Reading a nanobody interface with a Sphingomonadales RNA-binding protein

The starting design is a nanobody modelled against the strands and adjoining loops of an RNA-binding protein from Sphingomonadales. All structures and outcomes here come from comparing computed predictions of the interface, and none is measured.

Target: MASPGAAGSIRLDKLLWYLRFARSRSLAQALIAAGHIRLDGRRVTRASCAVHAGQTLVLPVGERIEVLRLLSLPGRRGPASEAQAHYLRLGPEAPSPPSAAISGEGKAVSRDASDEPME

Starting binder: EVQLLESGGGEVQPGGSLRLSCAASGFTLSKSSMSWYRQAPGKQREWVSHIYDDGDTYYAESVKGRFTISRDNAKNTLYLQMSSLRAEDTAVYYCARLWVSRTSYRWVWGQGTLVTVKP

Predicted complex (target, then binder):
């Protein structure tokens, strides 16, 4: 039986189940088949799709859209704190809205000069 | 410089419709994943809708069937068509761009446009 977490991979359906984004492996398979999950930007619909540490997952979860950087591969479905240790949530860092933010007036503030990562 | 400018907010009666626009500059909108978020007074910012670079769309359950995200690539503009509006849809609406690489990520926000649904 191969050790999880080394230089290997994990099936996407098992990953979602272990990370507690689905209550069962069957529900994970249904979520994947719905076609709304992205792995490193590409749409994935096969439950057996291999996932590696370092990849980024985008998935809708209830009333949220989760953007996750996978740090390591889980080896089991443990408690929530264990699951959360396997990924970094890349959620939005919302700017403080101006107190007078009114329709038709908006400007993003960004640092996109030499520090901008490649797309 | 990446900039997002929302417009189209205003007052509307329950059951009414509005179309929000988000004019993008400094990047090609059709090659980016984009979201709409909203924030009601005294509440946390919540996700509304997302469109991937290939055109796939997703919605929070609270707005499914009533809101439609779309874009016009020639005008580099994102839209949110809102219909069957309810009092709970009152909020400042923001468009947002998420960019993710292997080592980094960045969210860029507009300043927002106010939608008020008067009871």

Numbering is sequential along each chain, without an antibody scheme. In the binder's CDR2, aspartates pair with target Arg38 and Arg43, while tyrosines lie against target His36, Arg38, Val58 and Pro60. CDR3 covers target Val67 and the loop from Leu90 to Pro92, and the framework meets target Glu63 to Ile65 and Pro92. Each variant is built on the best binder so far, called the template, and compared with it.

What does W99R + W107Y do? Binder Trp99 rests on target Pro117 and Met118. Binder Trp107 lies against target Gly91 and Pro92 and hydrogen bonds to the backbone of Leu90 and Gly91.

Prediction: The variant scores far below the template. It has no reliable placement on the target, so contacts cannot show which tryptophan matters.

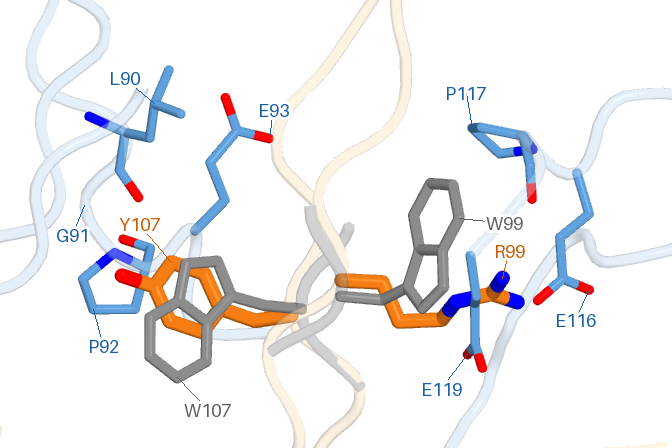
W107Y + W99R on the earlier pose, with old side chains gray, new ones orange and target residues, including Pro92 and Pro117, blue. Throughout, dashed lines are the polar contacts of just the one model drawn; the text follows the consensus of the predictions, so the two can differ.

How does D54E + W107D fare? Binder Asp54 forms a salt bridge with target Arg38, and Trp107 sits on the target's Gly91 and Pro92.

Prediction: Predicted affinity falls steeply, and the pose is uncertain. Glutamate preserves the charge at 54, so trading a broad ring for a small acid at 107 seems the likelier cause.

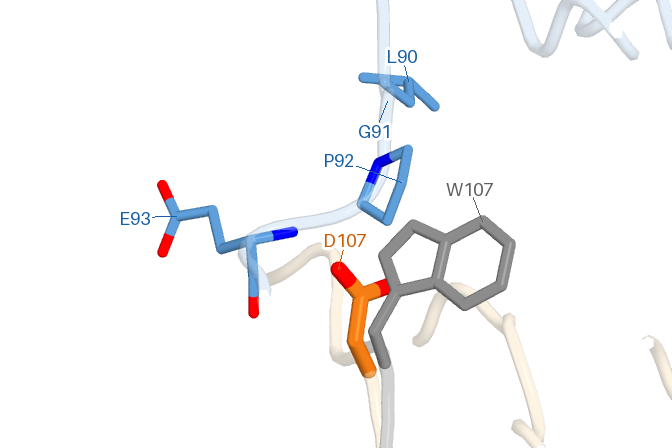
W107D on the earlier pose, beside target Leu90 to Glu93.

What follows from D56V + W107Y? Binder Asp56 pairs with target Arg38 and Arg43, while Trp107 bonds to the target's loop backbone.

Prediction: Predicted binding is much weaker, with no dependable pose. Valine cannot form salt bridges, and tyrosine may not reproduce tryptophan's hydrogen bond geometry. Either could contribute.

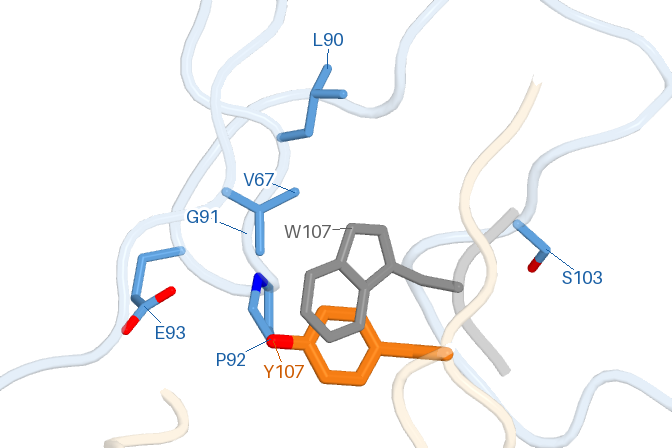
W107Y near target Val67 and Leu90 to Glu93.

And D56L + W107Y? These substitutions replace the same binder residues, which meet the target's arginine pair and its Leu90 to Pro92 loop.

Prediction: This variant also scores far below the template and cannot be placed with confidence. A larger nonpolar side chain at 56 does not rescue the combination.

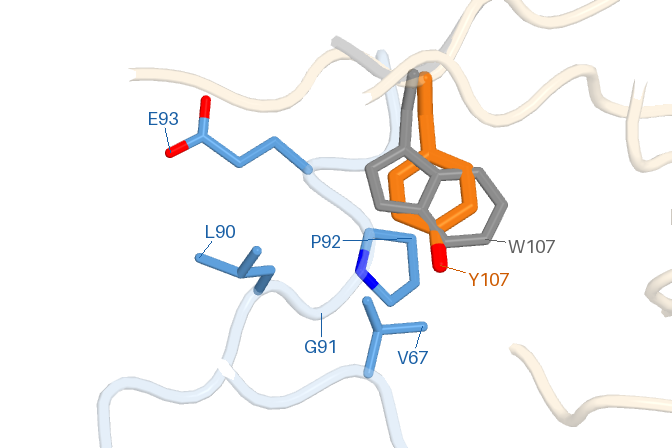
W107Y on the earlier pose, with target Val67, Leu90, Gly91 and Pro92.

What happens with L98Y + R106K? Binder Leu98 touches target Val67, and binder Arg106 makes a salt bridge with target Glu116.

Prediction: Predicted affinity falls sharply, and no trustworthy pose emerges. Lysine keeps the positive charge, so crowding by tyrosine at 98 is a plausible but unproven explanation.

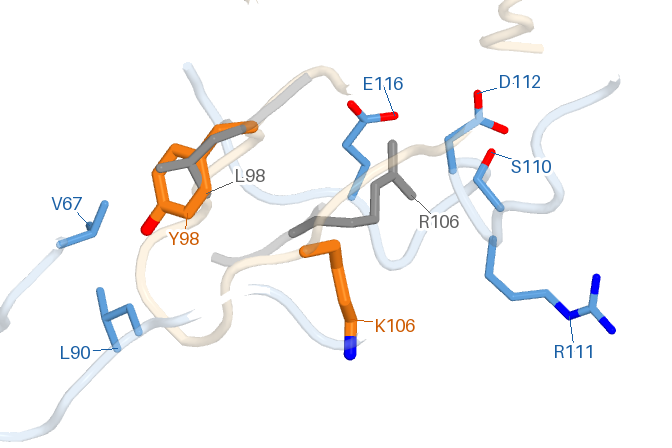
R106K + L98Y on the earlier pose, near target Val67, Leu90 and Glu116.

How does Y58S + Y105V compare? Binder Tyr58 lies against target His36 and Pro60, and binder Tyr105 against target Leu90.

Prediction: Predicted binding is much stronger, and this variant becomes the template. Binder Ser58 keeps target Pro60, while binder Val105 reaches target Val67 as well as Leu90. The pose shifts, bringing binder Trp47, Tyr52 and Glu61 to target Pro60, His36 and Gly62 respectively, although binder Leu98 and Val108 lose contacts. Smaller side chains may let the surfaces settle together, but neither substitution can be credited alone.

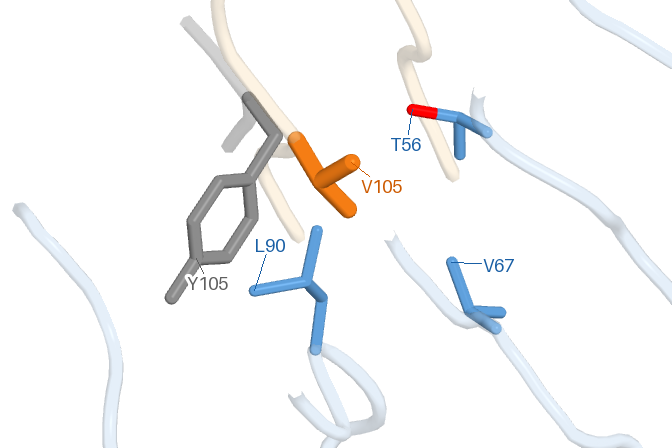
Y105V with the old binder on the new pose, near target Thr56, Val67 and Leu90.

What does S58L + R106I do? Binder Ser58 contacts target Pro60, while binder Arg106 now only grazes target Glu116.

Prediction: The variant scores above the template and replaces it. Binder Leu58 meets both target His36 and Pro60, while Ile106 has no consistent partner. Another shift undoes the recent gains at binder Trp47 and Glu61 and separates binder Ala60 from target Glu63. Leucine probably fills its site better than serine, though a contribution from 106 remains possible.

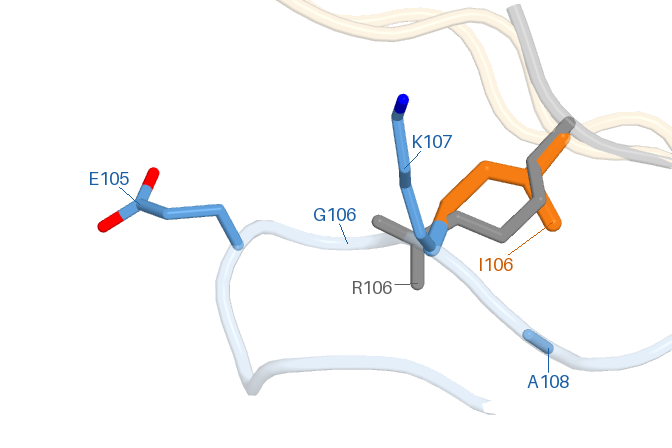
R106I with the old binder on the new pose, near target Glu105 to Ala108.

What comes of Y52L + W107L? Binder Tyr52 hydrogen bonds to the backbone of target His36 and lies against His36, Arg38 and Val58. Binder Trp107 bonds to the backbone of target Leu90 and covers Gly91 and Pro92.

Prediction: Predicted affinity falls a long way, leaving no credible pose. Leucine is hydrophobic but offers neither a flat ring nor a side-chain hydrogen bond, which may matter at either site.

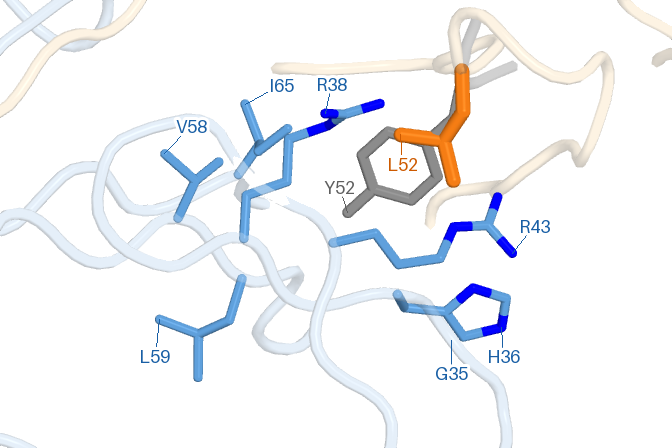
Y52L among target His36, Arg38, Arg43 and Val58.

How does L58Y + T103S fare? Binder Leu58 sits on target His36 and Pro60, and binder Thr103 just brushes target Arg69.

Prediction: It scores far below the template. The pose moves, yet both positions keep their partners, so the contacts do not explain the loss.

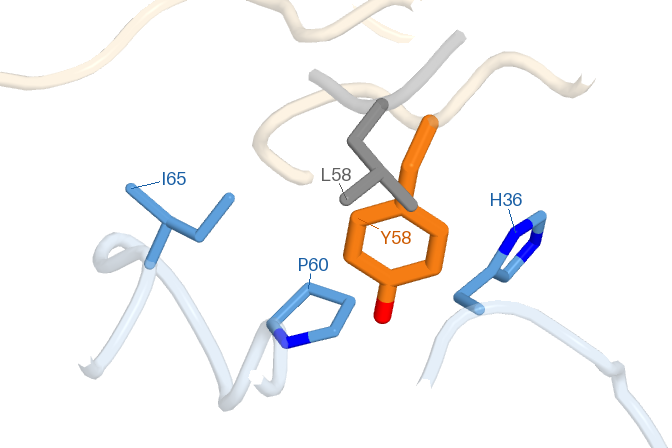
L58Y beside target His36, Pro60 and Ile65.

What about L58Y + I106R, which restores the starting residues at both positions? Binder Leu58 contacts target His36 and Pro60, whereas Ile106 has no regular contact.

Prediction: Predicted binding is much weaker. Binder Tyr58 keeps the same partners in a shifted pose, and Arg106 finds no lasting one. Tyrosine at 58 is shared with the previous variant, suggesting that its bulk disturbs how the binder sits.

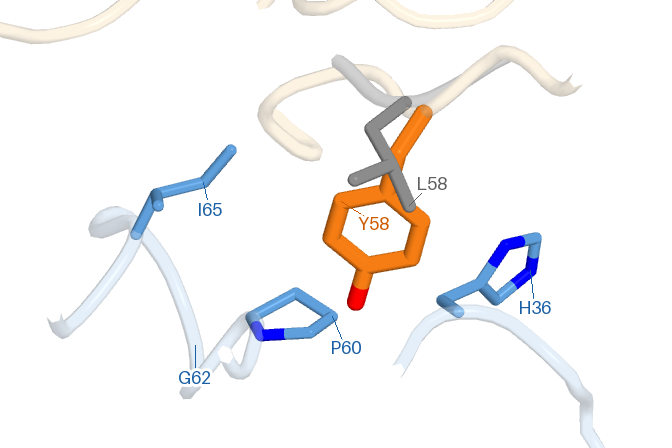
L58Y with target His36, Pro60, Gly62 and Ile65.

What is the effect of I106Y + W107M? Binder Ile106 lacks a stable partner, while Trp107 engages the target's Leu90 to Pro92 loop.

Prediction: Predicted affinity falls heavily. Binder Tyr106 reaches target Pro97, and binder Met107 moves to target Ala94, with backbone hydrogen bonds to Pro95 and Ser96. Elsewhere, binder Arg102 and Val108 gain contacts and Val100 leaves target Asp40. The rearrangement apparently cannot make up for the tryptophan's fit on its loop.

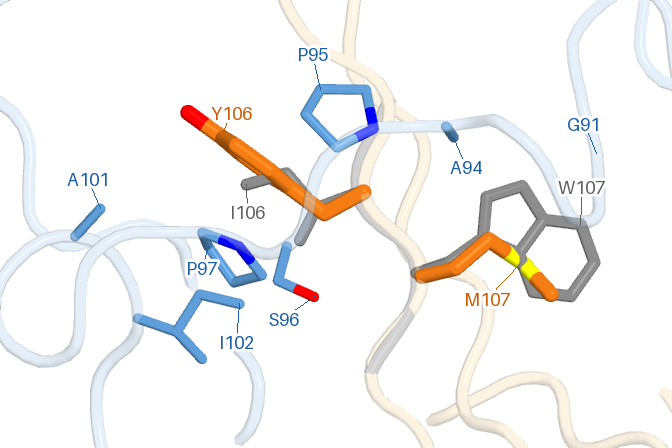
W107M + I106Y with the old binder on the new pose, near target Gly91 and Ala94 to Pro97.

How does Y52D + I106L compare? Binder Tyr52 spans target His36, Arg38 and Val58, and binder Ile106 makes no persistent contact.

Prediction: The variant scores far below the template. Binder Asp52 touches target Arg38 and pairs with Arg43, but loses His36 and Val58. Target Arg38 switches its salt bridge from binder Asp56 to Asp53, and binder Leu106 stays unengaged. Charge pairing seems a poor exchange for the ring and its backbone hydrogen bond.

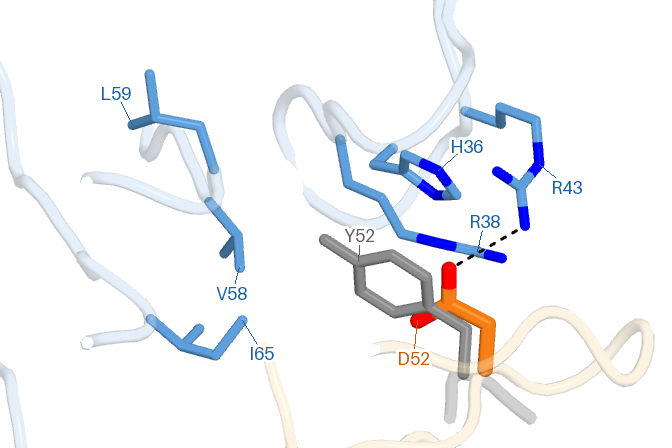
Y52D among target His36, Arg38, Arg43 and Val58.

And Y52D + T103N? Binder Tyr52 bonds to the backbone of target His36, while binder Thr103 lightly touches target Arg69.

Prediction: Again, predicted binding is much weaker. Binder Asp52 and Asp53 pair with target Arg38 as binder Asp56 lets go, and Asn103 remains marginal. A similar loss with a different accompanying substitution points toward position 52.

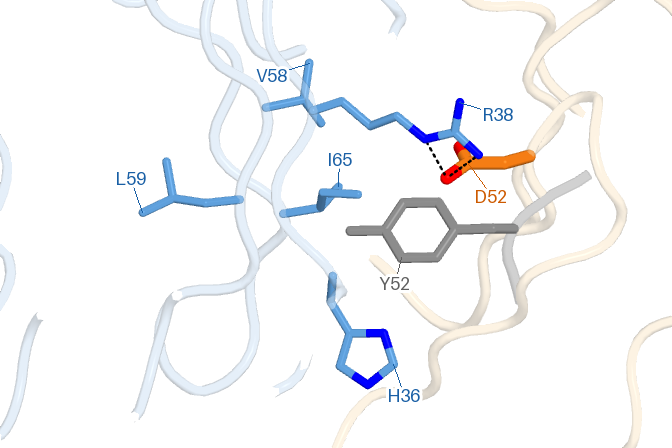
Y52D near target His36, Arg38, Val58 and Ile65.

What does Y52A + W99N do? Binder Tyr52 covers target His36, Arg38 and Val58, while binder Trp99 has no steady partner in this template.

Prediction: Predicted affinity falls sharply. Binder Ala52 scarcely reaches target Arg38, which again trades binder Asp56 for Asp53. Binder Asn99 finds no regular contact, though Val105 gains target Thr56. A loss with a neutral residue suggests that the missing tyrosine matters, beyond any added charge.

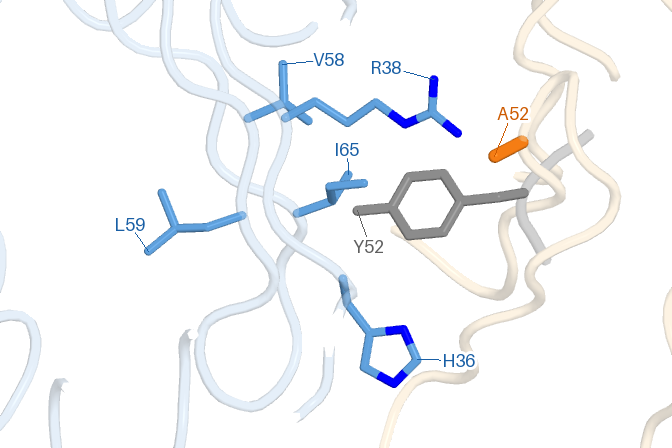
Y52A beside target His36, Arg38 and Val58.

What happens with L58R + L98V? Binder Leu58 rests on target His36 and Pro60, and binder Leu98 now lies against target Val58 and Val67.

Prediction: This variant scores far below the template, with no reliable pose. Arginine may be too long or unwelcome near the target's arginines, and valine may be too short to cover the nonpolar patch.

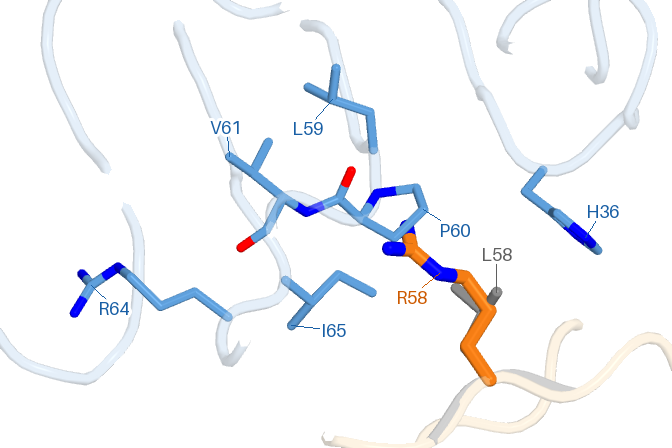
L58R on the earlier pose, near target His36, Pro60, Arg64 and Ile65.

How does D56E + W99D fare? Binder Asp56 hydrogen bonds to target His36 and pairs with Arg38, while binder Trp99 has no consistent contact.

Prediction: Predicted affinity is essentially unchanged, and the template stays. In a shifted pose, binder Glu56 keeps those interactions, adding packing against target His36 and a salt bridge to Arg43. Binder Asp99 is unengaged. Both substitutions appear tolerated, although opposing effects could cancel.

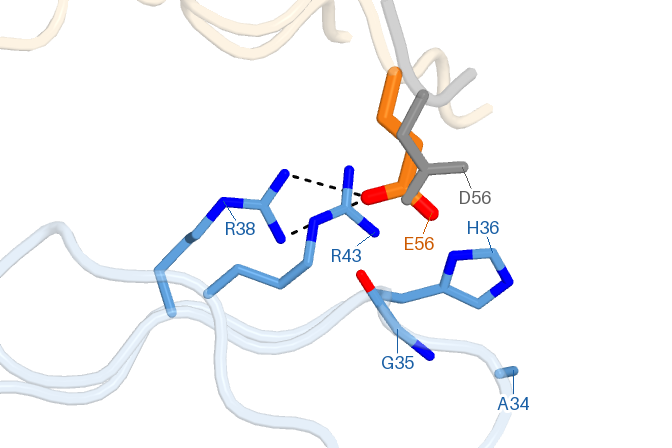
D56E among target His36, Arg38 and Arg43.

The best design overall carries Y58L + Y105V + R106I. It scores far above the starting design, and its interface is predicted with confidence.

Final binder: EVQLLESGGGEVQPGGSLRLSCAASGFTLSKSSMSWYRQAPGKQREWVSHIYDDGDTLYAESVKGRFTISRDNAKNTLYLQMSSLRAEDTAVYYCARLWVSRTSVIWVWGQGTLVTVKP

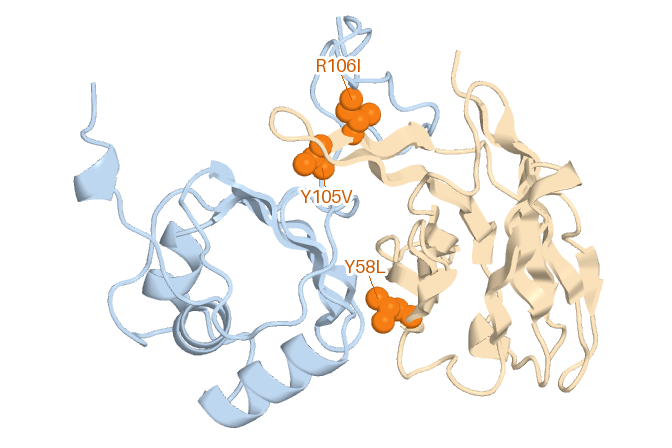
The final complex, with the target pale blue, the binder pale orange and side chains that differ from the start as orange spheres.

For this target, the predictions favor keeping binder Tyr52 and Trp107, each combining a broad ring with a hydrogen bond to the target backbone, at His36 and Leu90 respectively. Every variant replacing either scores far lower, although each carries another substitution too. Acidic residues at binder 54 and 56 complement target Arg38 and Arg43, with either aspartate or glutamate accepted at 56.

The predictions also favor moderate aliphatic side chains on the binder: leucine at 58 against target His36 and Pro60, leucine at 98 against target Val58 and Val67, and valine at 105 against target Val67 and Leu90. Binder positions 99 and 106 make no steady contact in the final pose and seem less constrained. The choices to avoid are tyrosine or arginine at 58 and, more tentatively, nonpolar residues at 56 or a change of size at 98. New contacts alone do not ensure stronger predicted binding, especially when they come at the cost of Tyr52 or Trp107.